# Mutating a minibinder against a PadR-domain protein

The target is a transcription regulator PadR N-terminal domain-containing protein from Micrococcales.

Target sequence: MTQSEMREPTMLVLTSLAGGRKHGYALMADAAELSGGRVQLKVGTLYAALDRLVEQGLIVVAGDEVGDGRNRRYFEVTAEGIDELRATASRLEANAAAARARISEWRPRGIAGQVQFGGVS

Starting binder: DEIEEFLKMFSKKDREKLLELAKKEKKYSKKNGKPSKEKEYSKEDQKLFRKLYILILIMGVDDVIKILEKLLN

Predicted starting complex, target first:
């Protein structure tokens, strides 16, 4: 895509599922842990992220028979989901590198704010 | 409260159908020990079945039914 369409909540859900199939409450807990507590998924946000990921073919809904008599359902990431996550991770790494390079050029005493050609202005 | 506001985003017709499908899914799962598959539903119901499945994964089938009944009554 020509722009980043994967919002941080959606990216965290996909990242969590890449680490193993999960049900919804486990996804919420893992997204909070992965983000260092910055992202606390609510039901509406989680639903929108999951619905979008399913619609895009990046995850699939799967079911499992549970030996204790419980029906458990979970999401699994697809090959397309892994590819999209890999592409997103690469873009974020490049963005982080660019930001750090520009931060290293910044000077708090106004070096960046001063005109090198003081006589020309 | 947040859950109720979220479910109101569906039309009344869709909420009625989701409730119907949720009750069928609860009965099926209890009887068979496993969830239904999407292909076992009509093509018109399959789109809502995916939405239902996501809702069940988030909050559980019993809560989905309870809240939808509240909103429709």
């Amino acid at each position: 895509m020509t722009q980043s369409e994967m919002r941080e909540p959606t990216m965290l859900v996909l990242t969590s599922l890449a680490g193993g199939r999960k049900h919804g409450y486990a996804l919420m807990a893992d997204a909070a842990e992965l983000s260092g507590g910055r992202v606390q998924l609510k039901v509406g946000t989680l639903y929108a992220a999951l619905d979008r990921l399913v619609e895009q073919g990046l995850i699939v809904v799967a079911g499992d028979e549970v030996g204790d008599g419980r029906n458990r359902r979970y999401f699994e990431v697809t090959a397309e989901g892994i590819d999209e996550l890999r592409a997103t991770a690469s873009r974020l790494e490049a963005n982080a590198a660019a930001a750090r390079a520009r931060i290293s050029e910044w000077r708090p005493r106004g070096i960046a704010g001063q005109v090198q050609f003081g006589g020309v202005s | 409260d947040e859950i109720e506001e979220f479910l109101k985003m569906f039309s009344k017709k869709d909420r009625e159908k989701l409730l119907e499908l949720a009750k069928k899914e609860k009965k099926y799962s209890k009887k068979n020990g496993k969830p239904s598959k999407e292909k076992e539903y009509s093509k018109e119901d399959q789109k809502l079945f995916r939405k239902l499945y996501i809702l069940i994964l988030i909050m559980g089938v019993d809560d989905v039914i309870k809240i939808l009944e509240k909103l429709l009554n």

All structures and effects on binding described here are computed rather than measured.

## Trial 1

Problem. The starting binder is the first incumbent, the design to beat. How does it fare with threonine in place of Lys34 and phenylalanine in place of Ile54?

Solution. It underperforms in silico, with no reliable pose. Lys34 formed a salt bridge with target Glu65, and Ile54, on helix 3, nestled among target Tyr47, Leu50, Asp51 and Phe75. Lost charge or added bulk could be responsible.

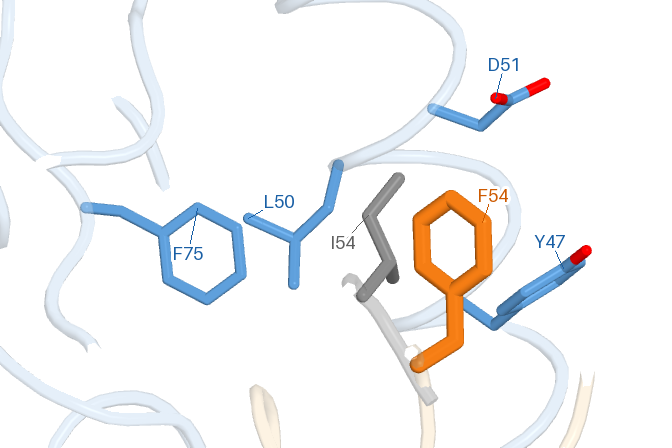
Phenylalanine (orange) in place of Ile54 (gray), with target Tyr47, Leu50, Asp51 and Phe75 (blue). Dashes in these pictures mark polar contacts in a single prediction; the discussion ignores those that don't recur across predictions.

## Trial 2

Problem. What about methionine in place of Phe6 and lysine in place of Ile58?

Solution. The variant is predicted to bind worse, and its placement is uncertain. Phe6, on helix 1, met target Gly44 and Tyr47. Ile58, on helix 3, faced target Val43, Leu46, Tyr47 and Leu50, a hydrophobic patch that probably disfavors charge.

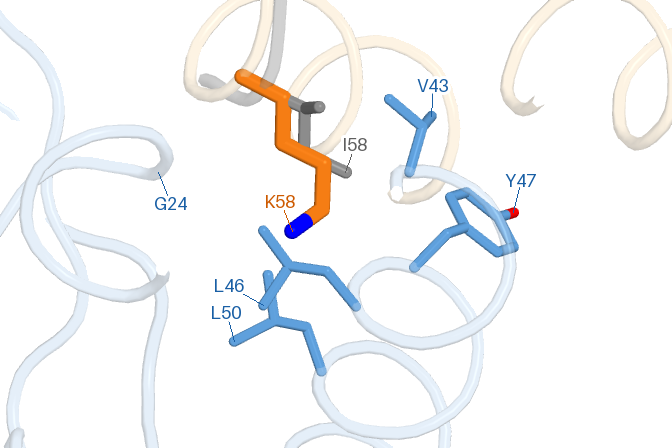
Lysine in place of Ile58, overlaid on the incumbent's pose, with target Val43, Leu46, Tyr47 and Leu50.

## Trial 3

Problem. What follows from arginine in place of Glu2 and phenylalanine in place of Ile58?

Solution. This pair scores below the incumbent and cannot be docked confidently. Glu2, on helix 1, lay against target Lys42, which might repel arginine, though the ring's effect cannot be separated out.

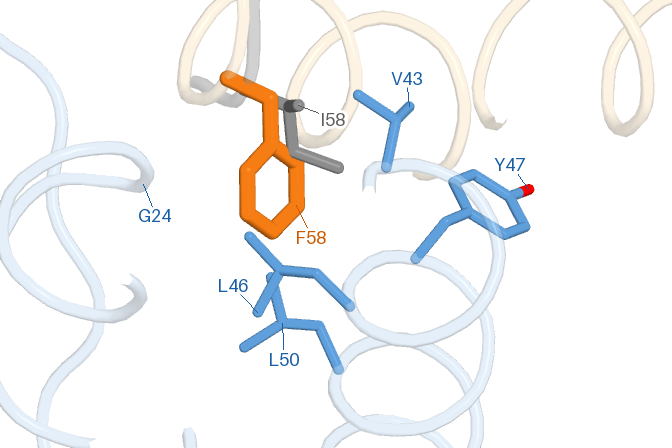
Phenylalanine in place of Ile58, overlaid on the incumbent's pose, with target Val43, Leu46 and Tyr47.

## Trial 4

Problem. How do histidine in place of Arg50 and tryptophan in place of Ile58 fare?

Solution. They underperform in silico, leaving the pose unresolved. Helix 3 gives up Arg50's salt bridge to target Glu55, and tryptophan may be too large for the hydrophobic patch.

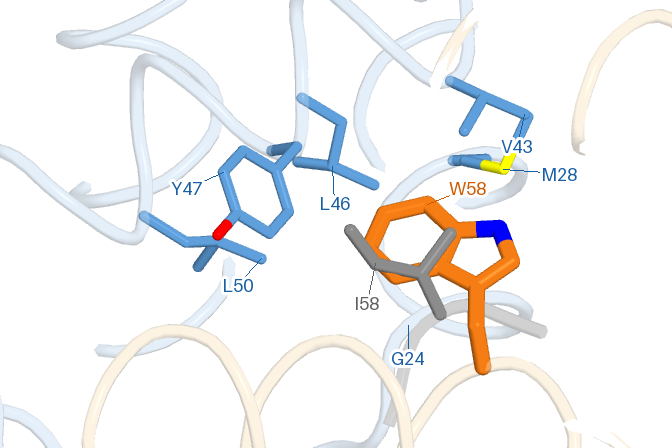
Tryptophan in place of Ile58, with target Met28, Val43, Leu46 and Tyr47.

## Trial 5

Problem. What happens with tyrosine in place of both Gly33 and Leu55?

Solution. Predicted binding is worse, and no dependable pose emerges. Gly33 only grazed the target, while Leu55 leaned on target Tyr47. The loop may need glycine's flexibility, or a ring may crowd position 55.

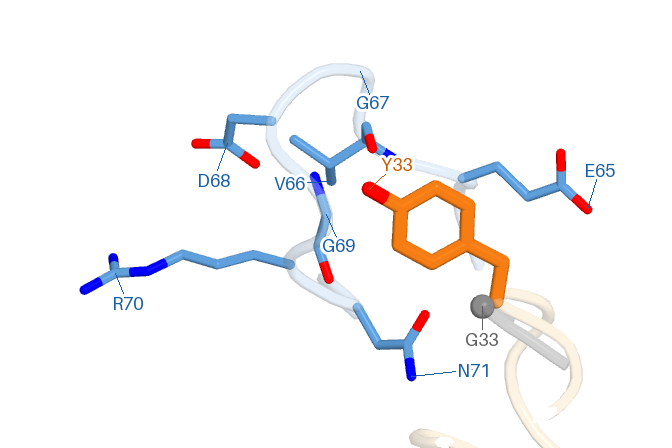
Tyrosine in place of Gly33, overlaid on the incumbent's pose, with target Glu65 through Asn71.

## Trial 6

Problem. What comes of leucine in place of Phe6 and arginine in place of Ser29?

Solution. The variant scores about level with the incumbent, which stays. Leu6 still reaches target Tyr47, while Arg29, on helix 2, loses serine's hydrogen bond to target Arg73. Neither the ring nor that bond appears essential.

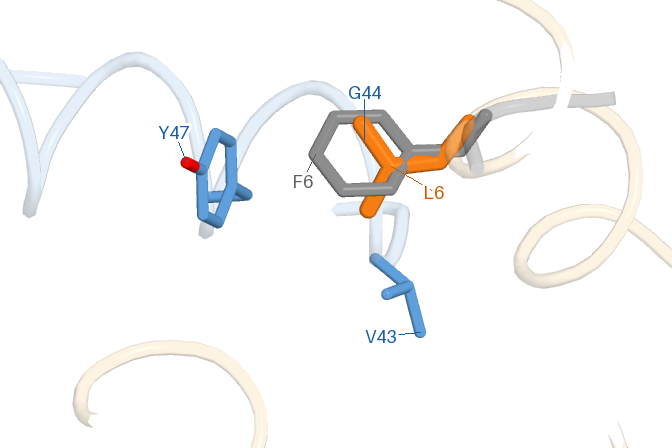
Leucine in place of Phe6, with target Val43, Gly44 and Tyr47.

## Trial 7

Problem. How about arginine in place of Glu2 and alanine in place of Phe10?

Solution. This design is predicted to bind worse and has no trustworthy pose. Repulsion between Arg2 and target Lys42 is again plausible. Phe10 only brushed target Tyr47, but might support the binder's fold.

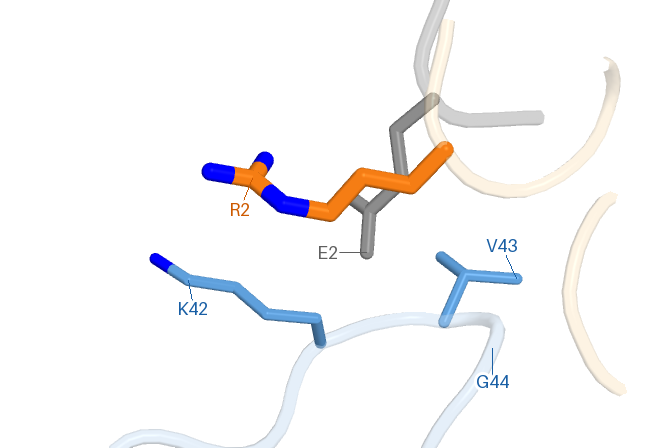
Arginine in place of Glu2, with target Lys42, Val43 and Gly44.

## Trial 8

Problem. Where does a binder with aspartate in place of Ser36 and phenylalanine in place of Ile58 rank?

Solution. It roughly ties in silico, and the incumbent stays. Asp36 finds no lasting partner. In a shifted pose, Phe58 keeps target Val43 and Leu46 but trades target Tyr47 and Leu50 for Gly24, Tyr25 and Met28. This ring can apparently fit, casting more suspicion on Arg2 in trial 3.

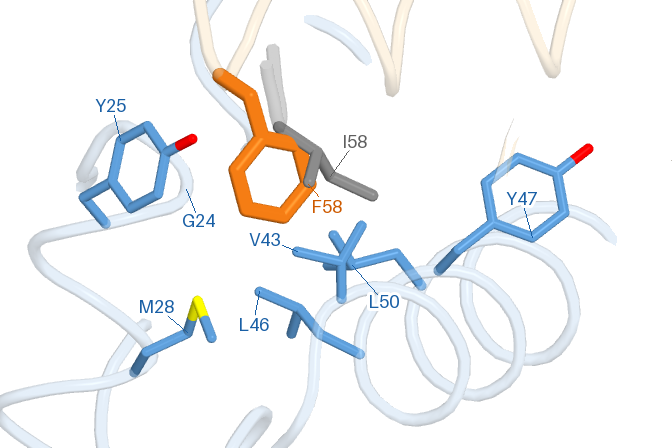
Phenylalanine in place of Ile58, with target Gly24, Tyr25, Met28, Val43 and Leu46.

## Trial 9

Problem. What do serine in place of Tyr53 and phenylalanine in place of Met59, both on helix 3, do?

Solution. The variant far outperforms the incumbent in silico and replaces it. Tyr53 rested against target Val61 and Arg73. Ser53 hydrogen-bonds to that arginine and touches target Phe75, while Phe59 engages target Val43, which methionine scarcely reached. The pose shifts, perhaps because the smaller serine lets the helix settle, but neither mutation is tested alone.

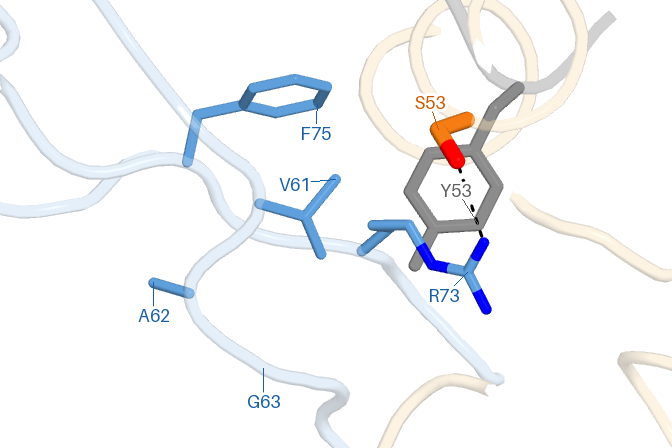
Serine in place of Tyr53, with target Val61, Arg73 and Phe75.

## Trial 10

Problem. How does this incumbent respond to arginine in place of Lys34 and asparagine in place of Ile54?

Solution. Predicted binding is far worse, with no reliable placement. Lys34 hardly touched the target, so the likelier cause is a polar amide where Ile54 met target Tyr47, Leu50 and Asp51.

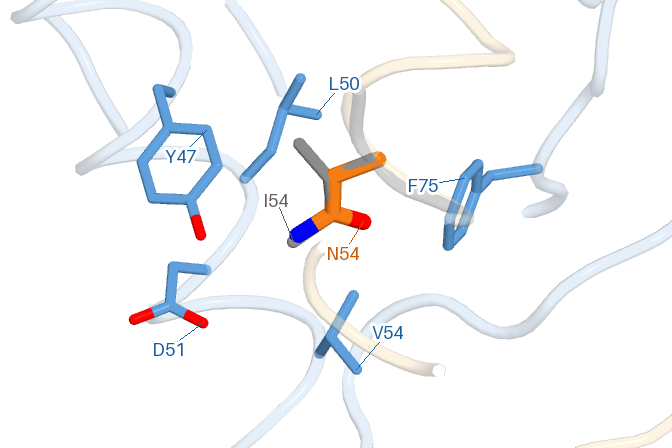
Asparagine in place of Ile54, overlaid on the incumbent's pose, with target Tyr47, Leu50 and Asp51.

## Trial 11

Problem. What about leucine in place of Phe6 and tyrosine in place of Phe59?

Solution. The pair scores above the incumbent and is carried forward. Leu6 keeps target Tyr47, and Tyr59 keeps target Val43. These contacts explain little, so the benefit may be indirect: Ile54 regains target Phe75, and Leu57 adds a backbone hydrogen bond to target Arg72.

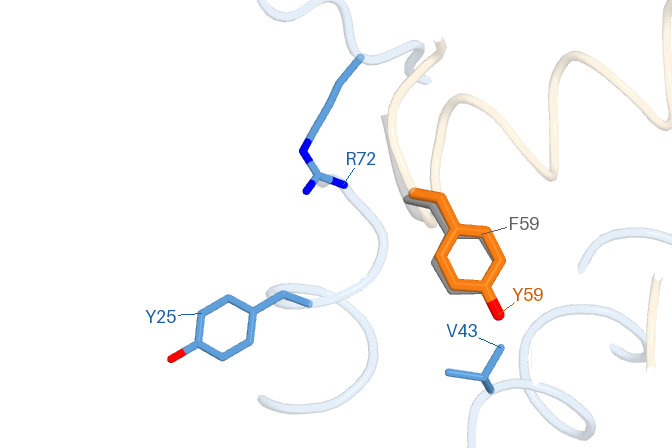
Tyrosine in place of Phe59, with target Tyr25, Val43 and Arg72.

## Trial 12

Problem. What results from alanine in place of both Ile54 and Asp62?

Solution. The design underperforms heavily in silico, and its pose is uncertain. Asp62, on helix 4, was peripheral. Ile54 touched target Tyr47, Leu50, Asp51, Val54 and Phe75, a site that alanine's methyl group probably cannot fill.

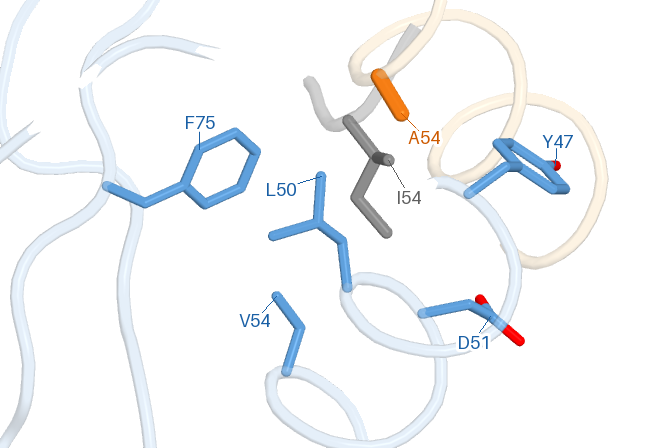
Alanine in place of Ile54, with target Tyr47, Leu50, Val54 and Phe75.

## Trial 13

Problem. How do aspartate in place of Lys51 and leucine in place of Tyr59 fare?

Solution. They score far below the incumbent. Binder Lys51, on helix 3, formed a salt bridge with target Asp51. The new aspartate hydrogen-bonds to target Tyr47 but brings two negative charges together, a likely penalty. Leu59 also lets go of target Val43.

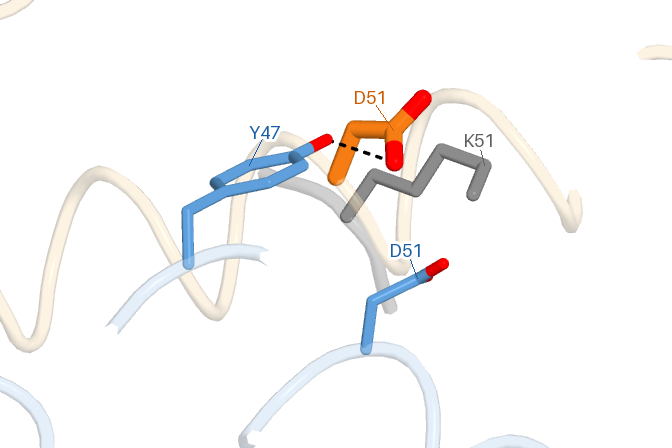
Aspartate in place of binder Lys51, with target Tyr47 and Asp51.

## Trial 14

Problem. What happens with phenylalanine in place of Pro35 and methionine in place of Tyr59?

Solution. The variant is predicted to bind better and becomes the incumbent. Loop residue Pro35 touched target Val61, Gly63, Asp64 and Arg73. Phe35 spreads across target Asp64, Val66, Asn71, Arg72 and Arg73, with backbone hydrogen bonds to target Asp64 and Arg73. Met59 makes little contact, so Phe35 is the likelier contributor, though it is not isolated.

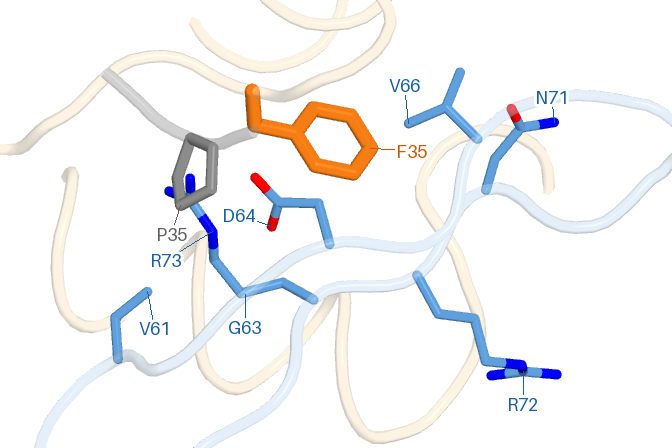
Phenylalanine in place of Pro35, with target Asp64, Val66, Asn71, Arg72 and Arg73.

## Trial 15

Problem. What follows from aspartate in place of Glu2 and glycine in place of Phe35?

Solution. Predicted binding is far worse. Gly35 loses the ring's packing and the backbone hydrogen bonds, and may loosen the loop. The shorter Asp2 could also matter, leaving target Lys42 and Val43 to hydrogen-bond with the backbone of target Gly44.

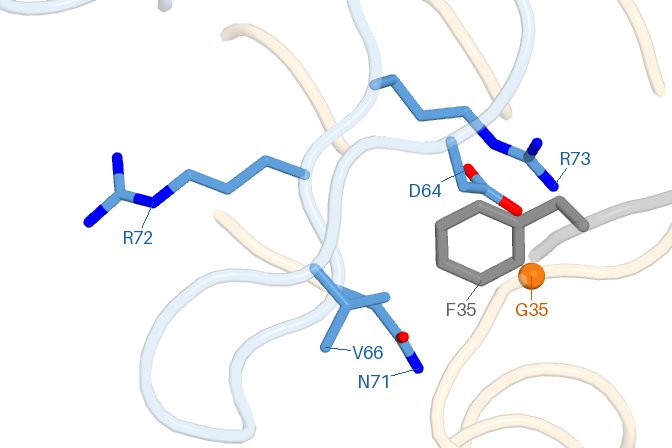
Glycine in place of Phe35, with target Asp64, Val66, Asn71 and Arg73.

## Trial 16

Problem. How about glutamine in place of Phe49 and tryptophan in place of Leu55?

Solution. This variant underperforms in silico by a wide margin. Trp55 keeps target Tyr47 and adds target Val43, but seems to displace helix 1: Leu6 loses target Tyr47, and Glu2 loses target Lys42. Position 49 hardly meets the target either way, though glutamine might destabilize the fold.

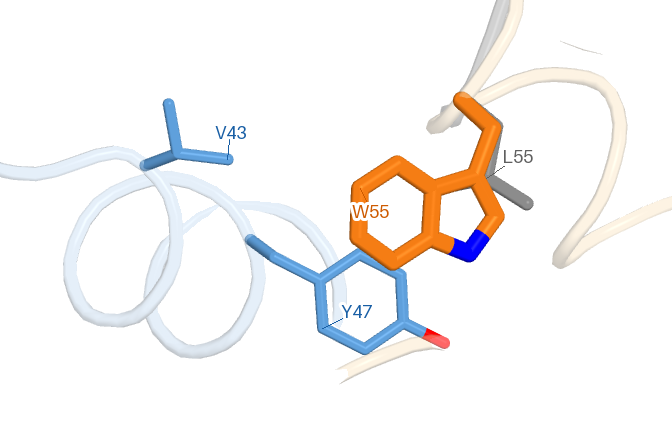
Tryptophan in place of Leu55, with target Val43 and Tyr47.

## Trial 17

Problem. What comes of glutamate in place of Phe35 and tyrosine in place of Leu57?

Solution. The pair scores below the incumbent. Glu35 holds none of phenylalanine's contacts. Tyr57, on helix 3, touches more of the target and hydrogen-bonds to the backbone of target Lys22, but lacks leucine's backbone bonds to target Gly24 and Arg72. Either loss could outweigh the added packing.

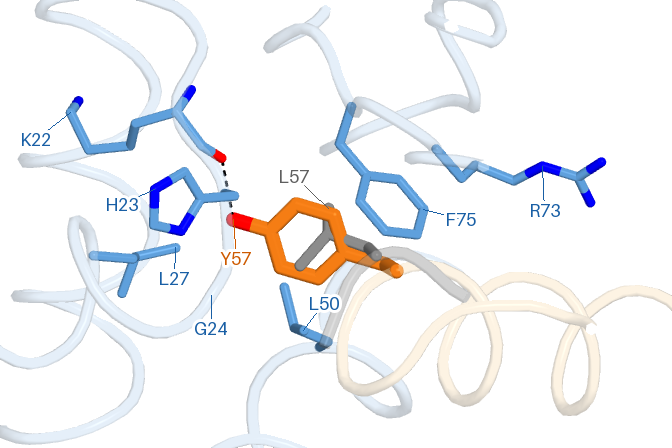
Tyrosine in place of Leu57, with target Lys22, His23, Gly24 and Phe75.

## Trial 18

Problem. Where does a binder with valine in place of Ile54 and threonine in place of Ile58 rank?

Solution. It scores far below the incumbent. The pose shifts, Val54 exchanges target Asp51 and Val54 for Phe75, and Thr58 loses target Leu50 and a backbone bond to target Arg72. Both side chains shrink and one turns polar, probably underfilling the hydrophobic patch.

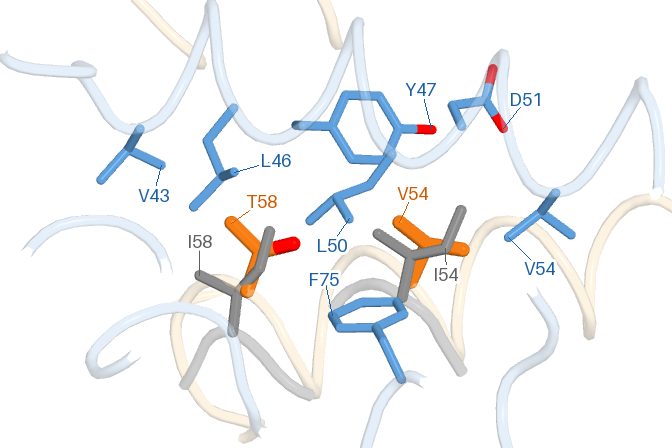
Valine in place of Ile54 and threonine in place of Ile58, with target Leu46, Tyr47, Leu50 and Phe75.

## Trial 19

Problem. What do histidine in place of Lys34 and tryptophan in place of Met59 do?

Solution. The variant is predicted to bind worse. His34 drops lysine's contact with target Asp64. Trp59 reaches target Val43, but Ile3 loses that residue and Glu2 loses its hydrogen bond there, suggesting that the large ring competes with helix 1.

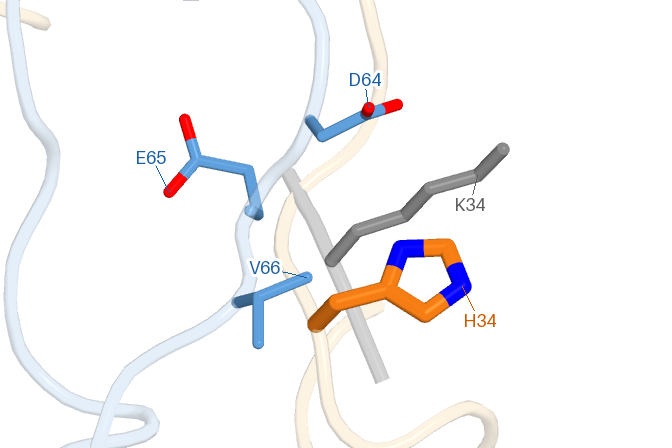
Histidine in place of Lys34, with target Asp64, Glu65 and Val66.

## What this target wants

The best design is that of trial 14, predicted to bind far better than the start. It carries leucine in place of Phe6, phenylalanine in place of Pro35 and serine in place of Tyr53.

Final sequence: DEIEELLKMFSKKDREKLLELAKKEKKYSKKNGKFSKEKEYSKEDQKLFRKLSILILIMGVDDVIKILEKLLN

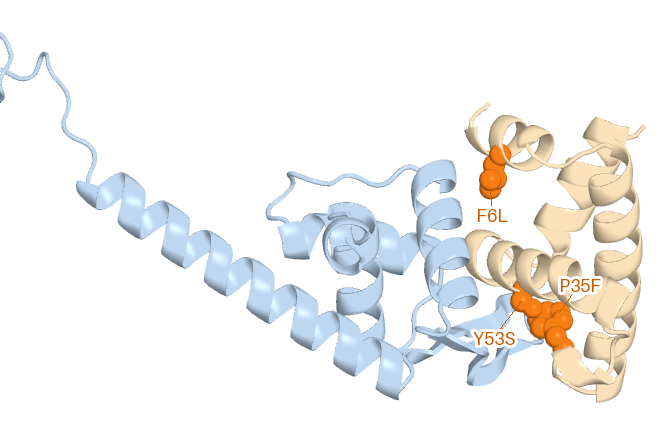
The final complex, with the target pale blue, the binder pale orange and side chains that differ from the start as orange spheres.

The predictions favor an aliphatic face on binder helix 3: Ile54, Leu55 and Ile58 around target Tyr47, and Leu57 against target His23, Tyr74 and Phe75, its backbone bonded to target Gly24. Nearby they favor a positive charge at position 51 opposite target Asp51, and a small hydrogen-bonding residue at 53 beside target Arg73. An aromatic ring at loop position 35 covers the target's strands, while Glu2 and Leu6 bring helix 1 against target Lys42, Val43 and Tyr47.

Because the mutations come in pairs, the cautions are inferences. The predictions disfavor replacing Ile54, putting polar residues or tryptophan at 58, reversing the charge at 2 or 51, removing the ring at 35, and adding large rings at 55 or tryptophan at 59.